# Minibinder replacements against Mucorineae glucosamine 6-phosphate N-acetyltransferase

An isoleucine on a helix, right beside an aspartate, marks the binding site on glucosamine 6-phosphate N-acetyltransferase from Mucorineae. None of the binders described here has been made or assayed, so all structures and effects on binding are predictions.

Target sequence: MPTYNNIRILHATTPKDFEKCLEVRQEVFINEQKHSVAIERDGLDDICQHWVAVCDKVNEDGTIDADYPIGNVRLMPKPDGVAKLGRLGVLSSARGLYVGQMLVKAFIEYCKKNEYTTIVLHAQNDKRGFYERAGFKVEEGDDEIFMESHTPHVRMWMRNL

Starting binder, 63 residues: MPTLEEMTQQALDKVEDEFGLPGNRRQYDAYRRAILTHAERIAAKGTFDEEDYEDLKAIYADI

The binder's second helix lies across that isoleucine, Ile47, and target Leu44, while its C-terminal end approaches target Arg74, Lys78 and Lys84. Each mutant is built on and compared with the reference, the best design up to that point.

## Gln27Met

Binder Gln27, in helix 2, only grazes target Ile47 and Pro77. With methionine, predicted binding is essentially unchanged, and the starting design remains the reference. The new side chain rests against Pro77, a nonpolar contact that apparently adds little.

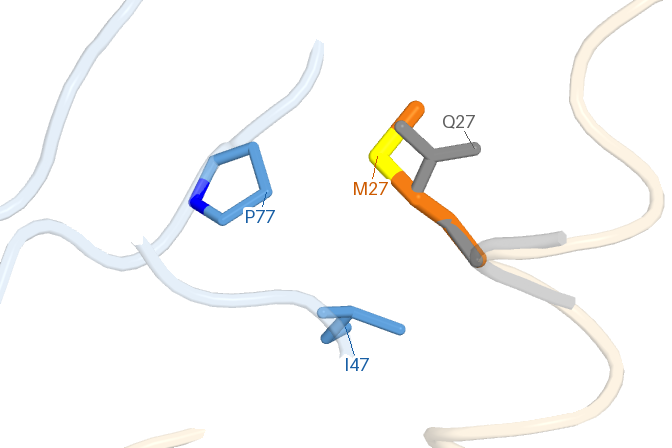
Gln27Met, with the old side chain in gray, the new one in orange, and target Ile47 and Pro77 in blue. Only one of the repeated predictions is pictured each time, with dashes for its possible hydrogen bonds; the discussion ignores those that don't recur across predictions.

## Arg33Lys

Arg33, also in binder helix 2, makes glancing contact with target Asp46. Lysine leaves predicted binding about the same and is not kept. It has no steady target partner, which suggests that the arginine's contact is dispensable.

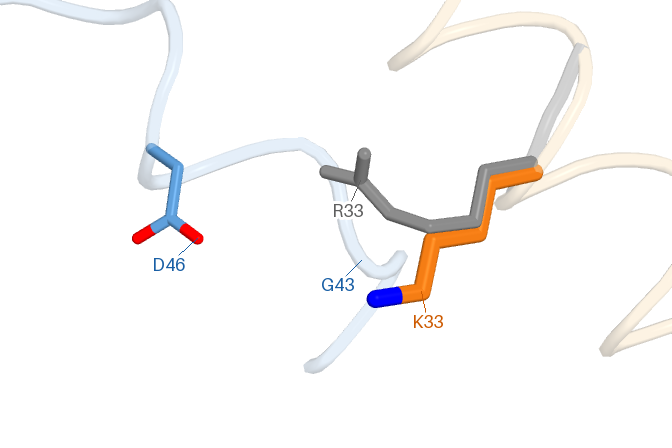
Arg33Lys beside target Gly43 and Asp46.

## Asp62Glu

In binder helix 3, Asp62 forms salt bridges with target Arg74, Lys84 and Arg87, touches Met76 and hydrogen-bonds through its backbone to Lys78. The target's acidic Asp42 and Glu148 lie close by. Predicted binding hardly changes with glutamate, so aspartate stays.

Glu62 retains the Lys78 bond and the Lys84 bridge but loses the arginines and Met76, and binder Tyr31 loses its hydrogen bond to target Pro77. Keeping the negative charge may matter more than keeping every bridge.

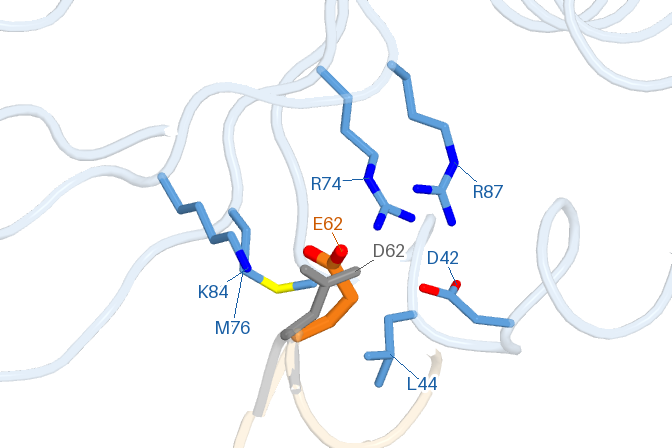
Asp62Glu among target Asp42, Arg74, Met76, Lys84 and Arg87.

## Glu18Thr

Glu18, in binder helix 1, just brushes target Pro79. Threonine improves predicted binding, and this mutant becomes the reference. Thr18 sits against Pro79, whose nonpolar ring probably suits a methyl-bearing side chain better than a carboxylate. The gain comes despite loss of the bond between binder Tyr31 and the target Pro77 backbone.

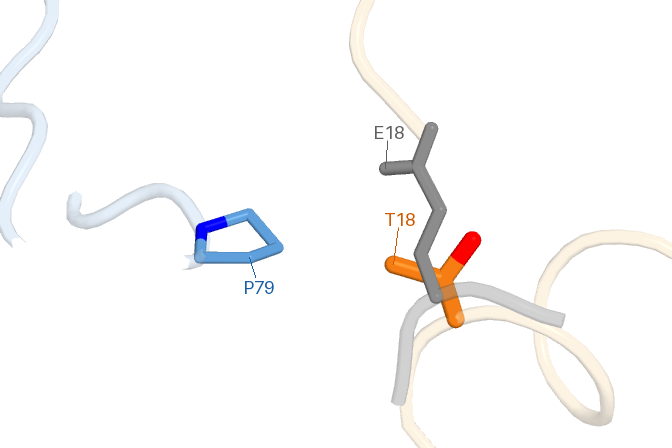
Glu18Thr next to target Pro79.

## Tyr31Arg/Arg41Tyr

Both replacements fall in binder helix 2, where Tyr31 lies against target Leu44 and Ile47 and Arg41 skims target Ala38. Together they leave predicted binding roughly level, and neither is retained.

Arg31 contacts Ile47 and bonds to the target Pro77 backbone, while Tyr41 covers target Ser36, Ala38 and Ile39. Binder Glu51 gains a bond to target His150, but binder His38 loses one to Asp42. Such gains and losses may cancel, though the separate effects are unknown.

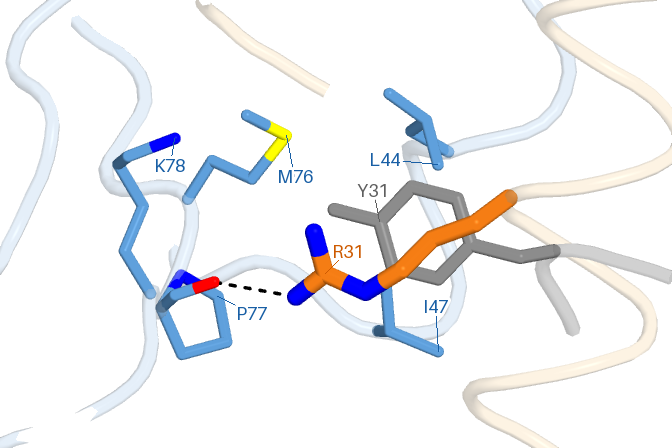
Tyr31Arg with target Leu44, Ile47, Met76, Pro77 and Lys78.

## Ile63Tyr

The binder's terminal Ile63 lightly touches target Lys78. Predicted binding is reduced with tyrosine, and the reference stands.

Tyr63 reaches target Lys78, Val82, Val120 and Trp157 and makes new hydrogen bonds. However, the binder shifts, and its Asp62 loses both target Met76 and the Lys84 salt bridge. Accommodating the ring seems to cost more than its contacts repay.

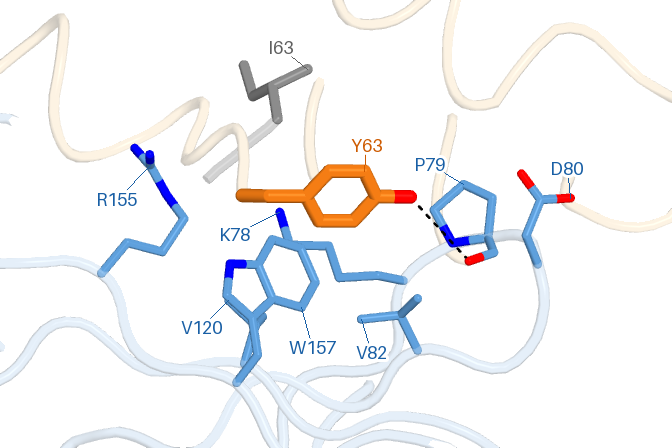
Ile63Tyr near target Lys78, Val82, Val120 and Trp157, with the old binder laid onto the new pose.

## Asp62Lys

In the reference, binder Asp62 pairs with target Lys84, contacts Met76 and bonds through its backbone to Lys78. Lysine greatly reduces predicted binding and is discarded. The mutant has no reliable placement on the target. Since glutamate is tolerated here, repulsion from the target's basic patch is the likely cause.

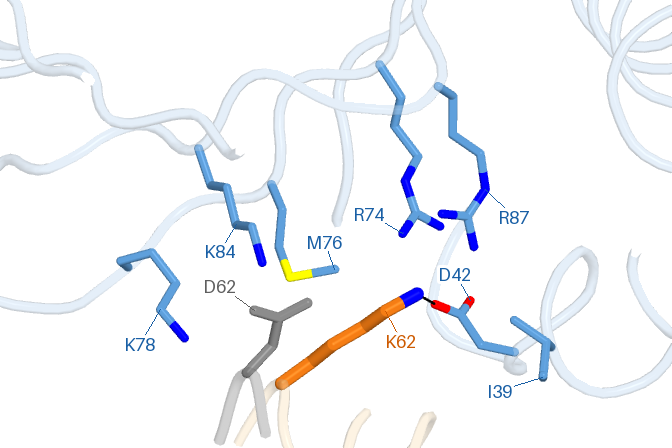
Asp62Lys with target Arg74, Met76, Lys78, Lys84 and Arg87.

## Ala30Arg

Ala30, in binder helix 2, sets its methyl group against target Ile47. With arginine, predicted binding is sharply reduced, so alanine remains. No trustworthy bound arrangement emerges, plausibly because a long, charged side chain cannot fit where the helix meets the target.

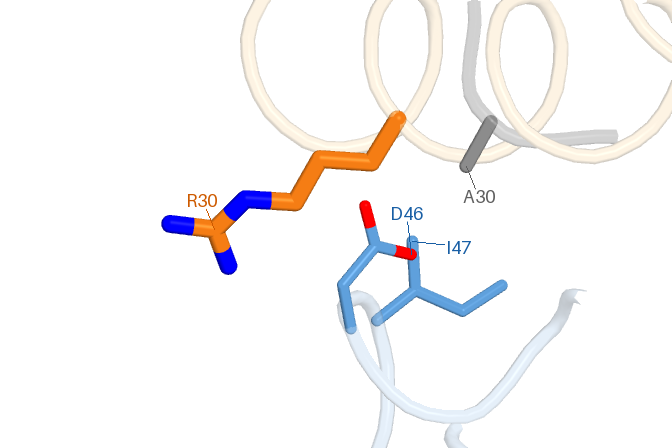
Ala30Arg beside target Asp46 and Ile47.

## Ala30Tyr

Tyrosine replaces the same binder alanine facing target Ile47. The result is a large reduction in predicted binding, and the reference holds. The binder's position is again uncertain. That a neutral ring fares like arginine points to size as the problem.

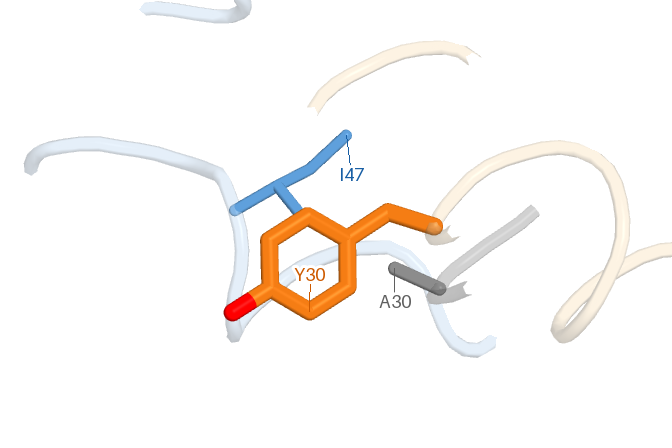
Ala30Tyr next to target Ile47.

## Arg26Lys/Ala30Gly

In binder helix 2, Arg26 hydrogen-bonds to the backbone of target Asp46, and both it and Ala30 lean on Ile47. Predicted binding is about unchanged by the pair, which is not carried forward.

Lys26 keeps the Ile47 contact without the hydrogen bond, and Gly30 only skims target Gly43, Leu44 and Ile47. A new salt bridge from binder Arg33 to Asp46 may compensate. In this combination at least, position 30 tolerates a smaller residue.

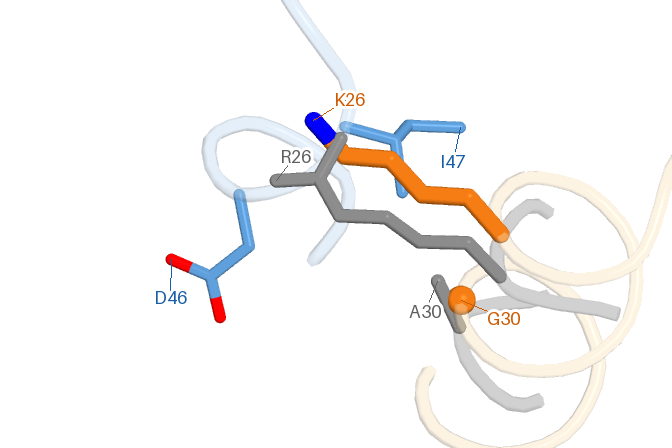
Arg26Lys/Ala30Gly with target Asp46 and Ile47.

## His38Asn

His38, in binder helix 2, rests on target Asp42 and hydrogen-bonds to its backbone. Asparagine reduces predicted binding and is dropped. Asn38 scarcely reaches target Ala38 and Asp42. The ring's reach and packing probably count, since Tyr31Arg/Arg41Tyr loses the same hydrogen bond without a net penalty.

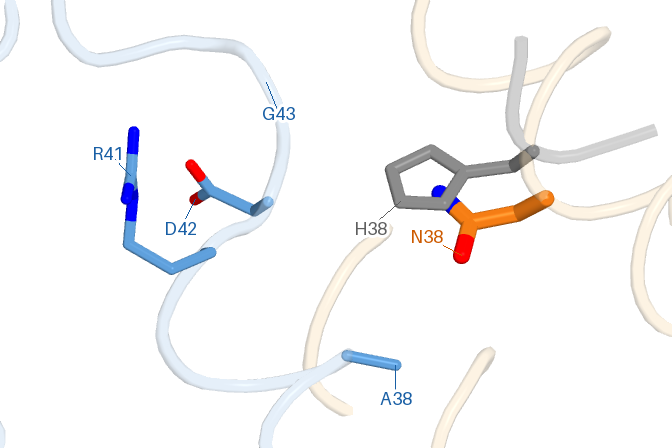
His38Asn near target Ala38, Arg41, Asp42 and Gly43.

## Ala61Asn

Ala61, in binder helix 3, has no consistent contact with the target. Predicted binding is greatly improved by asparagine, making this mutant the reference.

Asn61 only brushes target Lys84 and His122. Elsewhere, binder Phe19 gains contact with target Lys78, binder Gln27 bonds to the Pro77 backbone, and binder Tyr31 trades Ile47 for Met76, while the His38 bond to target Asp42 disappears. These contacts do not explain so large a gain.

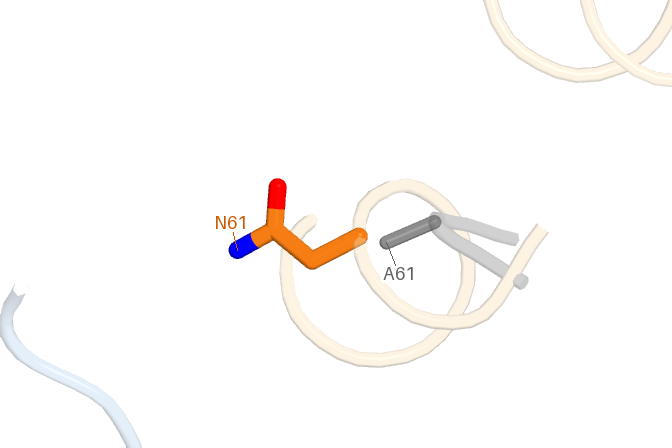
Ala61Asn, with no target residue close enough to be drawn.

## Tyr31Phe

Binder Tyr31 now lies on target Leu44 and Met76 and hydrogen-bonds to Lys78. Removing its hydroxyl improves predicted binding, and Phe31 joins the reference.

The ring keeps both nonpolar partners. Binder His38 regains its bond to target Asp42, and binder Asp62 its bridge to Arg74, although the recent Phe19 and Gln27 contacts go. A ring with no polar group to satisfy may let the interface settle more favorably.

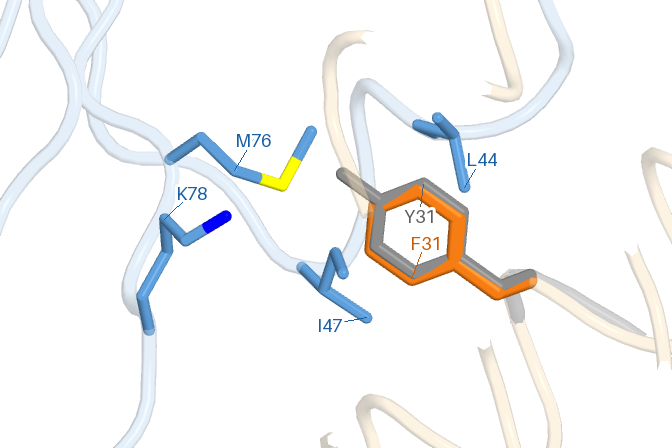
Tyr31Phe among target Leu44, Ile47, Met76 and Lys78.

## Ala30Leu/Ile63Pro

Binder Ala30 contacts target Ile47, and the backbone of binder Ile63 bonds to target Lys78. This pair strongly reduces predicted binding and is set aside. The complex cannot be modelled with confidence. Crowding by leucine would fit the other results at position 30, but proline could also distort the terminus, so neither can be singled out.

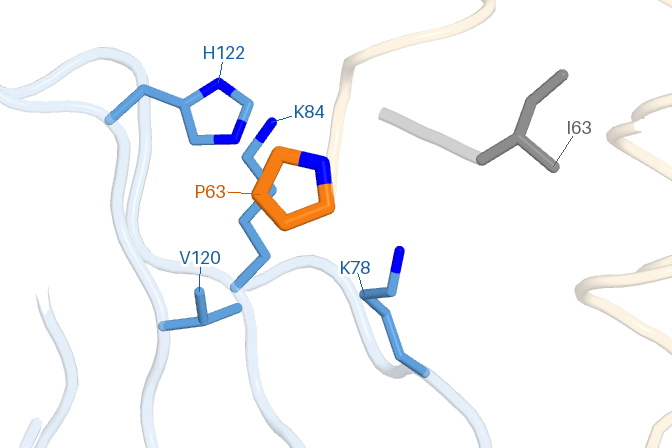
Ile63Pro near target Lys78, Lys84, Val120 and His122, with the mutant laid onto the earlier design's pose.

## Asn24Tyr

Asn24, in a binder loop, sits against target Pro79. With tyrosine there, predicted binding is reduced, and asparagine stays. Tyr24 still touches Pro79, but binder Asp62 loses its backbone bond to target Lys78 and its packing against Lys84. The larger ring may disturb the fit at a distance.

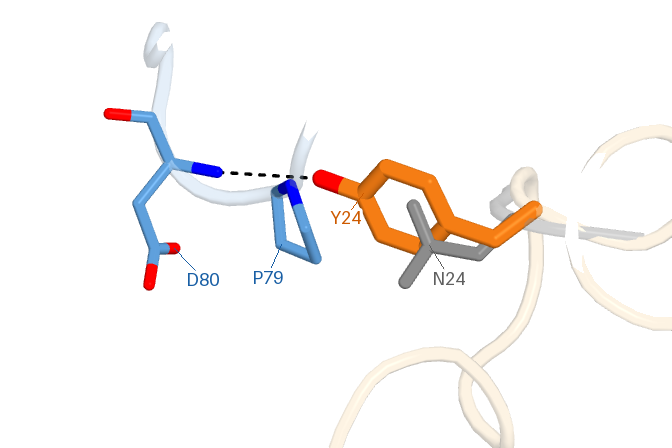
Asn24Tyr beside target Pro79 and Asp80.

## Asp17Arg/Asp55Glu

Asp17, in binder helix 1, has no steady target partner, whereas Asp55, in helix 3, bonds to target Ser36 and touches Ile39. Predicted binding is improved, and both replacements enter the reference.

Arg17 likewise makes no lasting contact, and Glu55 moves onto target Ala38. Binder His38 gains packing against target Asp42, while binder Ile59 leaves Ile39. Glutamate's longer reach or the altered net charge could contribute, but neither replacement is examined alone.

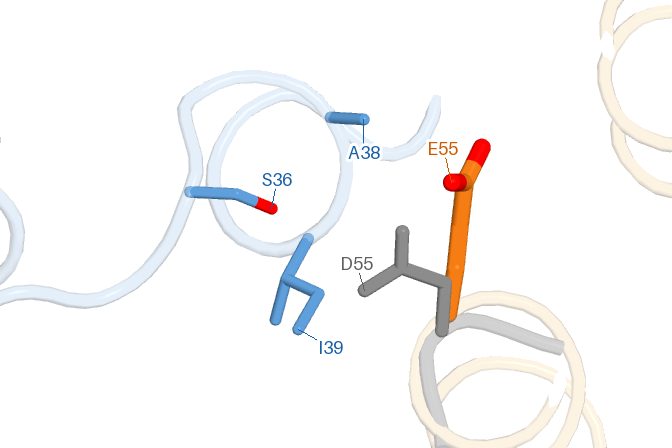
Asp55Glu with target Ser36, Ala38 and Ile39.

## Asp17Arg/Glu18Thr/Tyr31Phe/Asp55Glu/Ala61Asn

The best design of the series combines these replacements. Its predicted binding is greatly improved over the start, and its interface is modelled with confidence.

Final sequence: MPTLEEMTQQALDKVERTFGLPGNRRQYDAFRRAILTHAERIAAKGTFDEEDYEELKAIYNDI

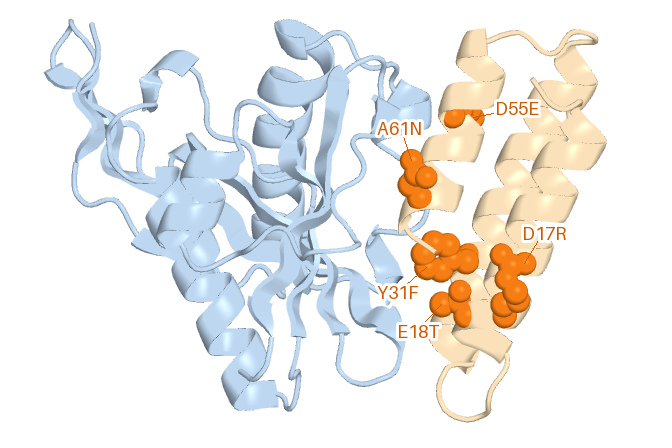
The whole final complex, with the target in pale blue, the binder in pale orange and the side chains that differ from the start as orange spheres.

## What this target wants from a binder

The predictions favor a close nonpolar fit over target Leu44, Ile47 and Met76, supplied by a small residue at binder position 30, phenylalanine at 31 and alanine at 34. On either side, they prefer histidine at 38 against target Asp42 and threonine at 18 against target Pro79.

At the binder's C-terminal end, they favor an acidic residue at 62 facing target Arg74 and Lys84. They also favor asparagine at 61, which in the final model bonds to target Glu148 and, through its backbone, to Lys84. Binder Arg17 and Glu55 are supported only as a pair.

The predictions argue most strongly against bulk at binder position 30 and positive charge at 62. They also disfavor tyrosine at 24 or 63, where the ring touches the target but Asp62 loses contacts.